# Mutating a nanobody against phosphoglycerate kinase

The target is phosphoglycerate kinase from Pseudomonadota.

Target sequence: MSVIKMTDLDLAGKRVFIRADLNVPVKDGKVTSDARIRASLPTIELALKQGAKVMVTSHLGRPTEGEYNEEFSLLPVVNYLKDKLSNPVRLVKDYLDGVDVAAGELVVLENVRFNKGEKKDDEELSKKYAALCDVFVMDAFRYRAPRAGFHPRYR

Starting nanobody, numbered sequentially along the chain: QVQLQESGGGLVQPGGSLRLSCAASGFSEPLSSMSWVRQAPGEGREWVSGIGGTMIDFDYADSVKGRFTIARDNVKNTLYLLMDSLKSDDTAVYYCAKIRDAKGALDVRNVESWGQGTQVTVSS

Folding the sequences together gives this model.
């Protein structure tokens, strides 16, 4: 059903940046539950099938912004995806100034929580993300504390 | 000032799907903070989904999580709401909103511009 939604976006040849939920349990460098990755696959596979240049990212755990920490790397997820997909899959750690992505390739951008300013919706960081892609797709439920005073209903 | 035009509404059966579009023009800054808000007959406005500039600055109302997807085309300057598994409770006028500055990118109290709305009707 989600597959039908994505066909309406005309993704062929475009740089597509998918925010997925890849925040999965990892032990000894291996994914121990793949439910969230499997739930993300239909969107990713559809974009690849349409011939998009696909980038995917997620947060993983709660690392300190501005610091790389191997414990929270998306590498275990990349290794899982290499086993599940016939498409080339690679991890890119230094992506904020640009990434070359080929059609039919899946690039996983390293844990976005490593980027300083991510939690604050930093304007300069936002401009860098915007320069990476033609289309953003938010294919995840954002994990965060409820915002005080945010009002989903007004008259 | 940003001008917003929604489209894609219509009549659909329960379980159906729709794509809403919001074309943006007249902007002087990169579009980063935008939301979808809906208003059912006789009710107040209900925030549906929003997207900001960073990868954690987005959310969905609990009532639509797992059924709706927000996306943005930066080349066409178009915000999308991809709606699946529609229910009668989703019947409403859907508005696109540009949120002023980065002050709580999901905070509809800081709306710079509203669209005119597009009607979605889910008939039982």
């Amino acid at each position: 059903m989600s597959v039908i939604k994505m066909t309406d976006l005309d993704l062929a040849g475009k740089r597509v940046f998918i925010r997925a939920d890849l925040n999965v349990p990892v032990k000894d460098g291996k994914v121990t539950s793949d439910a969230r990755i499997r739930a993300s696959l239909p969107t990713i596979e559809l974009a690849l099938k349409q011939g998009a240049k696909v980038m995917v990212t997620s947060h993983l755990g709660r690392p300190t912004e501005g610091e790389y920490n191997e414990e929270f790397s998306l590498l275990p997820v990349v290794n899982y995806l290499k086993d599940k997909l016939s498409n080339p899959v690679r991890l890119v750690k230094d992506y904020l100034d640009g990434v070359d992505v080929a059609a039919g390739e899946l690039v996983v951008l390293e844990n976005v929580r490593f980027n300083k300013g991510e939690k604050k919706d930093d304007e300069e960081l936002s401009k860098k993300y915007a320069a990476l892609c033609d289309v953003f797709v938010m294919d995840a439920f954002r994990y965060r504390a409820p915002r005080a005073g945010f009002h989903p209903r007004y008259r | 000032q940003v001008q917003l035009q929604e489209s894609g509404g219509g009549l659909v059966q329960p379980g159906g799907s729709l794509r809403l579009s919001c074309a943006a023009s007249g902007f002087s800054e990169p579009l980063s903070s935008m939301s979808w808000v809906r208003q059912a007959p006789g009710e107040g406005r209900e925030w549906v989904s929003g997207i900001g500039g960073t990868m954690i600055d987005f959310d969905y109302a609990d009532s639509v999580k797992g059924r709706f997807t927000i996306a943005r085309d930066n080349v066409k300057n178009t915000l999308y709401l991809l709606m699946d598994s529609l229910k009668s409770d989703d019947t409403a006028v859907y508005y696109c909103a540009k949120i002023r500055d980065a002050k709580g990118a999901l905070d509809v109290r800081n709306v710079e511009s509203w669209g005119q709305g597009t009607q979605v009707t889910v008939s039982s």

All structures and binding outcomes here come from computational prediction, not measurement.

Round 1. With T54V/D107F/R109V, the nanobody is predicted to bind far more weakly than the starting design, our first baseline. In CDR2, T54 hydrogen-bonds to the backbone of target E118. Valine has a similar shape but no hydroxyl, and that bond disappears, as do the backbone bonds of binder residues 54 to 56. This probably outweighs the new contact between binder F107 and target F150.

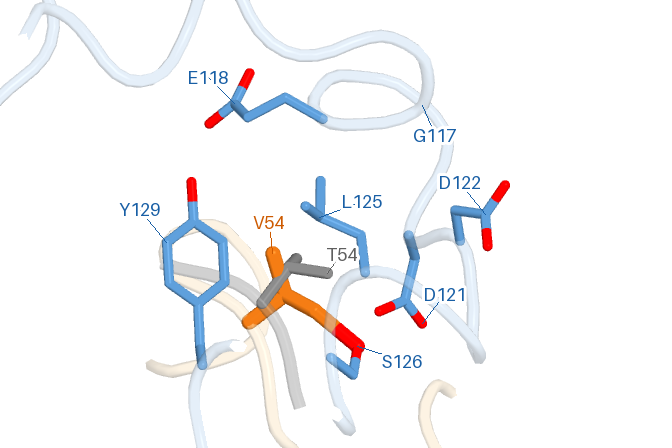
T54V among target E118, D121, S126 and Y129, with the old side chain gray, the new one orange and target residues blue. Each close-up shows one of several predicted models, with close polar atoms joined by dashes; the text counts only contacts that most of the models share.

Round 2. Predicted binding after I51L/G52L/F58W/D107M is much worse than the baseline's. The new L52 reaches target R147 and F150, and W58 bonds to the backbone of target A140, but L51 nearly loses target M138. The nanobody shifts, breaking the bonds from its G53 and T54 to target D121 and E118, apparently a poor exchange.

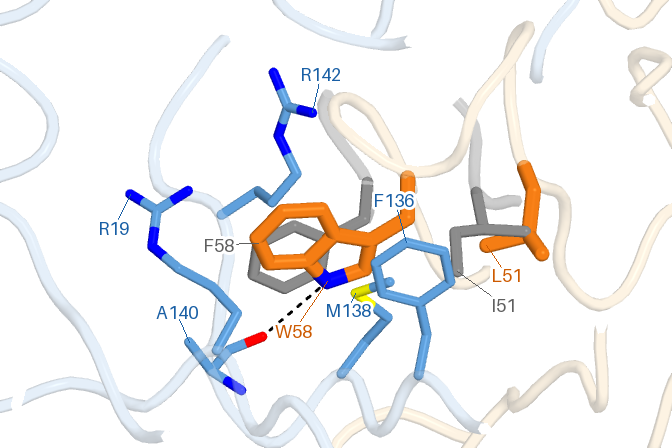
F58W and I51L with target R19, F136, M138 and A140.

Round 3. The expected consequence of G53A/M55V/I56A is greatly weakened binding. Binder M55 lies in a largely hydrophobic pocket that includes target F17, V112, Y129 and F136. The shorter valine no longer reaches target T57 or V112, and A56 gives up the packing against target E118 and K119. The pose moves, perhaps because the trimmed loop underfills its site.

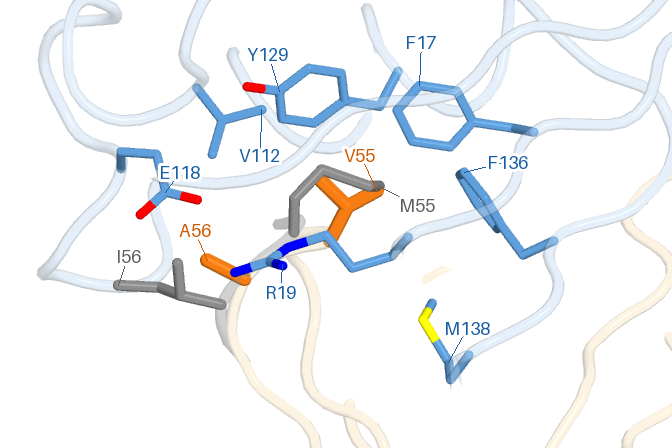
M55V and I56A with target F17, V112, E118, Y129 and F136.

Round 4. Set against the baseline, the I51M/I56Y/F58W variant is predicted to bind worse. M51 adds a contact with target F136, and both new aromatic residues make backbone bonds to target R142. However, the nanobody is displaced, and its G53 and T54 again lose their bonds to target D121 and E118. The larger rings may not fit the original arrangement.

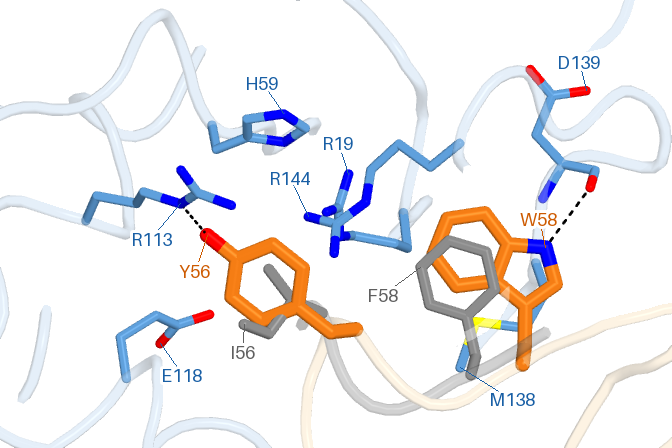
I56Y and F58W with target R19, E118 and M138.

Round 5. If the nanobody carries D57G/F58E/I99E/A102S, it is expected to bind less strongly. Removing binder D57 relieves a like-charge pairing with target D121. But the F58 ring rests against target R19, M138 and A140, whereas glutamate only grazes M138. Putting a charge beside that methionine plausibly costs more than the relief gains.

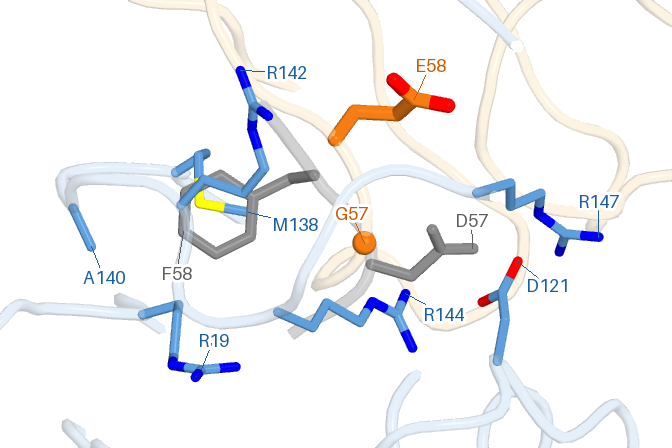
F58E and D57G with target R19, D121, M138 and A140.

Round 6. Modelled binding after I56L/F58T/D59F/V108I falls far below the baseline's. The mutations replace two packing side chains, binder I56 against target E118 and K119, and binder F58 against target M138. No reliable pose emerges, so contacts cannot identify the cause.

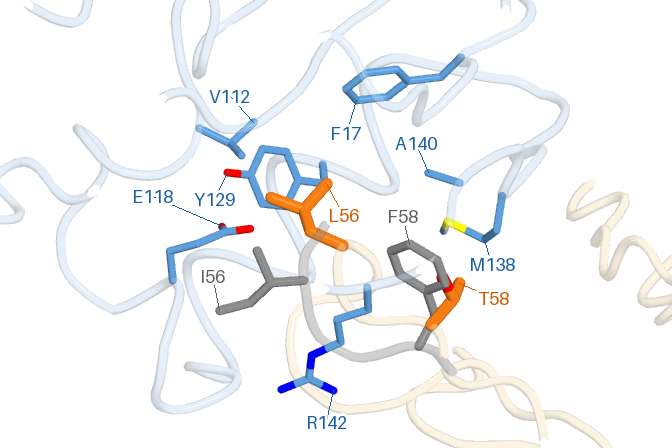
I56L and F58T, laid onto the earlier design's pose, with target E118, M138 and A140.

Round 7. I56Y/D57Q/G104Y/R109N brings a large predicted loss of binding. In the baseline, binder I56 and D57 lie against the target loop from E118 to D121, while the two CDR3 positions make no lasting contact. The variant's placement is too uncertain to explain the loss.

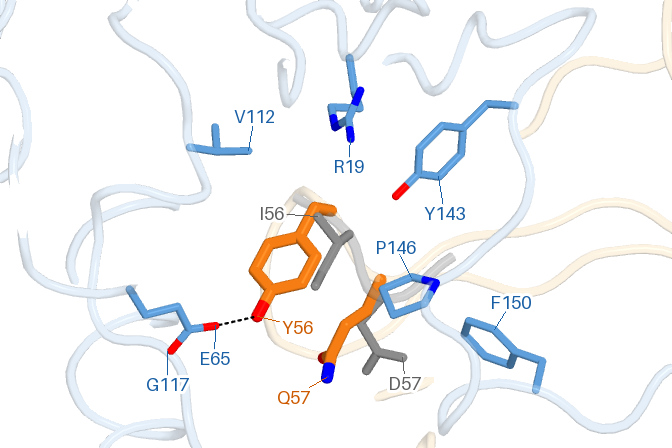
I56Y and D57Q with target R19, V112, G117 and Y143.

Round 8. The F58M/D101R/A102S/K103R variant is predicted to bind far better and becomes the baseline. Binder D101 has no steady partner, but R101 forms a salt bridge with target D121, hydrogen-bonds to its backbone and to target S126, and leans on target E123. The flexible M58 keeps target R19 and M138 while trading A140 for F136. Binder S102 and R103 make no stable contact, and binder D73 loses its salt bridge to target K14. R101 and M58 are the likely contributors, though neither is tested alone.

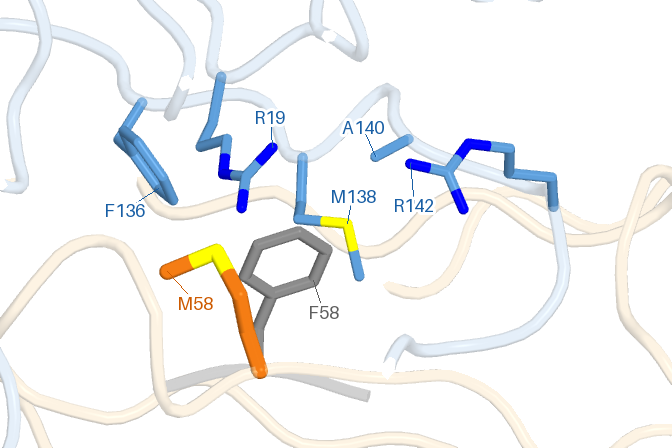
F58M with target R19, F136, M138 and A140.

Round 9. Adding T54G/D57S/R101K to this new baseline is expected to weaken binding sharply. Glycine removes the threonine side chain lodged among target E118, D121, L125 and Y129, and the pose changes. K101 keeps the positive charge but only brushes target E123, suggesting that arginine's reach and multiple hydrogen-bond donors matter.

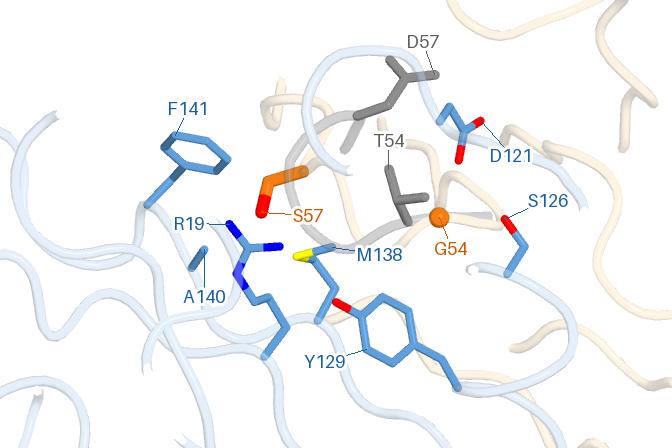
T54G and D57S with target R19, D121, S126 and Y129.

Round 10. Computed binding after E29Y/M55Y/I56W is much poorer than the baseline's. Y29 removes a like-charge pairing with target E123, and W56 gains target R113 and K119. Y55, however, keeps only target R19 of methionine's partners. The pocket seems unsuited to a rigid ring with a polar tip.

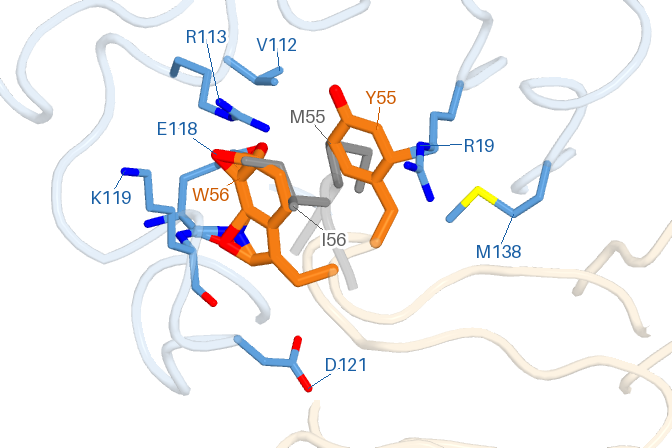
M55Y and I56W with target R19, V112, R113 and E118.

Round 11. The predicted result of I51T/D57L/M58W/V108W is far weaker binding. Binder I51 sits against target F136 and M138, and the smaller, polar threonine leaves both. W58 also loses target F136, while L57 finds target F150. As the nanobody shifts, its T54 separates from target E118 and L125, a loss the added hydrophobic contacts apparently cannot repay.

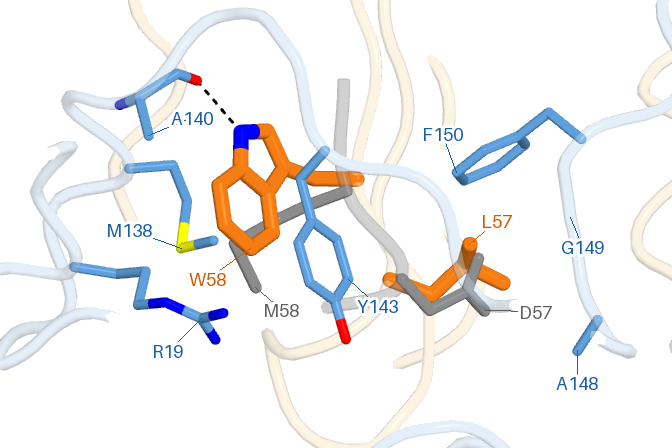
M58W and D57L with target R19, M138, A140 and F150.

Round 12. Compared with the baseline, I51F/G53N/R101E/A105V is judged far worse in predicted binding. Reversing the charge at binder 101 erases its contacts, as one might expect near the acidic target D121 and E123. F51 hardly reaches target M138, and in the altered pose binder T54 lets go of target E118, so several causes are possible.

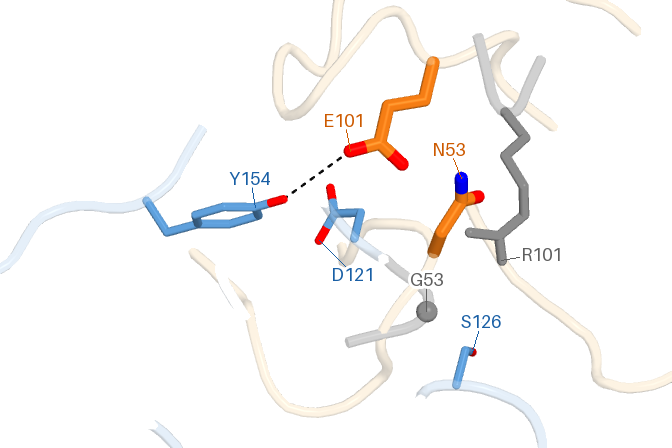
R101E and G53N, with the old binder laid onto the new pose, beside target D121, S126 and Y154.

Round 13. With E29D/S33L/L106V/V108L, the nanobody is expected to bind much less strongly. Binder 106 loses its contact with target H151, and binder 33 its glancing contact with target D121. The nanobody also moves, breaking the bonds from its G53 and T54 to target D121 and E118. The small local changes do not readily explain that movement.

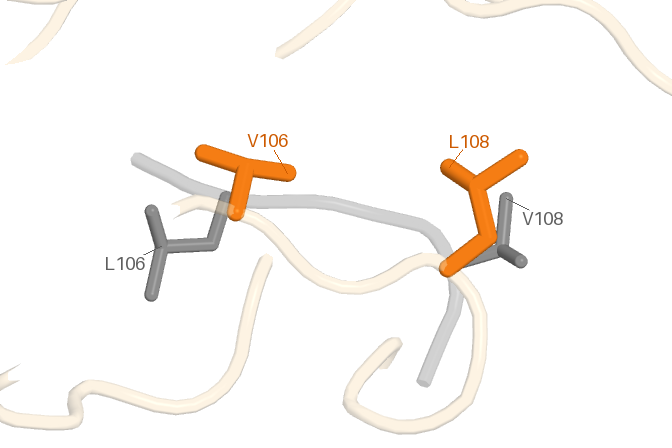
L106V and V108L, with the old binder laid onto the new pose and no target residue near enough to draw.

Round 14. Predicted binding after D57E/D59L/D107N is far worse than the baseline's. E57 exchanges an unfavorable neighbor, target D121, for a salt bridge with target R144. L59 touches that arginine as the aspartate does, and N107 skims target G149. Binder M55 loses target T57, but these contacts hardly account for so large a drop.

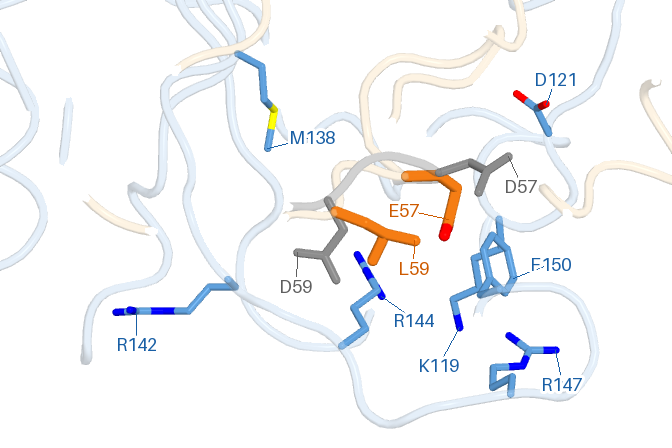
D59L and D57E with target D121, R142, R144 and R147.

Round 15. The modelled consequence of I56P/D59E/R101K is severely weakened binding. Proline lacks an amide hydrogen and constrains the loop, which may explain why the backbone bond from binder 56 to target E118 vanishes. E59 only brushes target Y143 through R147, and K101 again fails to reproduce arginine's bonds to target D121 and S126.

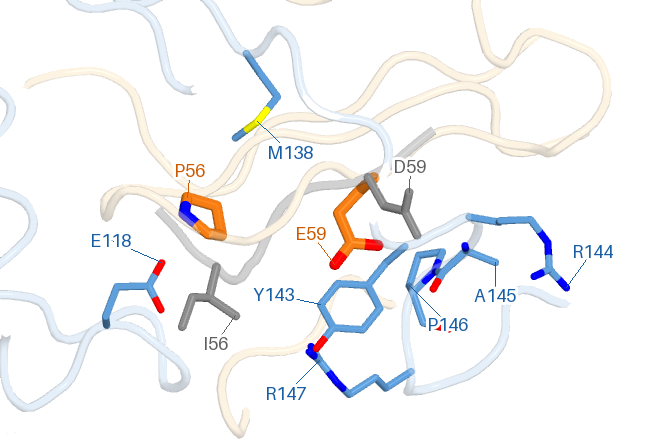
I56P and D59E with target E118, Y143, R144 and R147.

Round 16. The S33N/G52R/D107S variant is predicted to bind better than the baseline, and its mutations are kept. Binder S33 and G52 scarcely reach target D121, whereas N33 hydrogen-bonds to it and R52 lies against it. S107 has no steady partner. Binder D57 no longer crowds target D121, although binder M55 loses its backbone bond to target R19. A donor and a positive charge beside the target's aspartate probably explain the gain, but their shares cannot be separated.

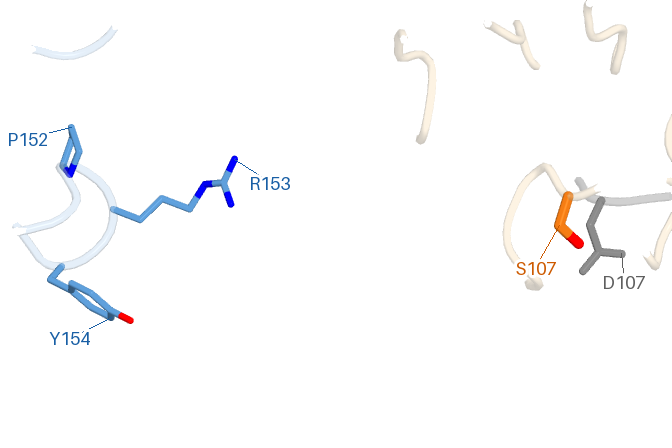
D107S with target P152, R153 and Y154.

The best design combines rounds 8 and 16, carrying S33N/G52R/F58M/D101R/A102S/K103R/D107S. It is predicted to bind far better than the start, with a confidently modelled interface.

Final sequence: QVQLQESGGGLVQPGGSLRLSCAASGFSEPLSNMSWVRQAPGEGREWVSGIRGTMIDMDYADSVKGRFTIARDNVKNTLYLLMDSLKSDDTAVYYCAKIRRSRGALSVRNVESWGQGTQVTVSS

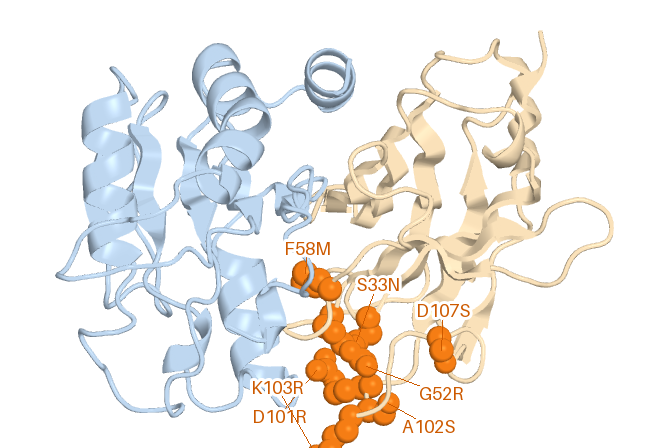
The final complex, with the target pale blue, the binder pale orange and side chains that differ from the start as orange spheres.

The predictions favor a binder that surrounds target D121 with hydrogen-bond donors and positive charge, here N33, R52 and R101. In CDR2, they favor T54 with its hydroxyl bonded to target E118, a flexible hydrophobic M55 in the pocket by target F17 and Y129, and I56 with its backbone bond intact. Binder I51 and M58 supply nonpolar packing at target F136, with M58 also covering target M138. The unmutated framework contributes too: I70, R72 and N74 pair backbone to backbone with target M138, F136 and D134, while binder Y80 and L82 cover target L9.

Because mutations always come in groups, the cautions are inferences. The predictions disfavor variants that remove the hydroxyl at binder 54, put valine or tyrosine at 55, replace I51 or I56, place tryptophan or a polar residue at 58, or substitute lysine or glutamate for R101. New contacts near target F150 do not appear to compensate for loosening CDR2's hold on target E118 and D121.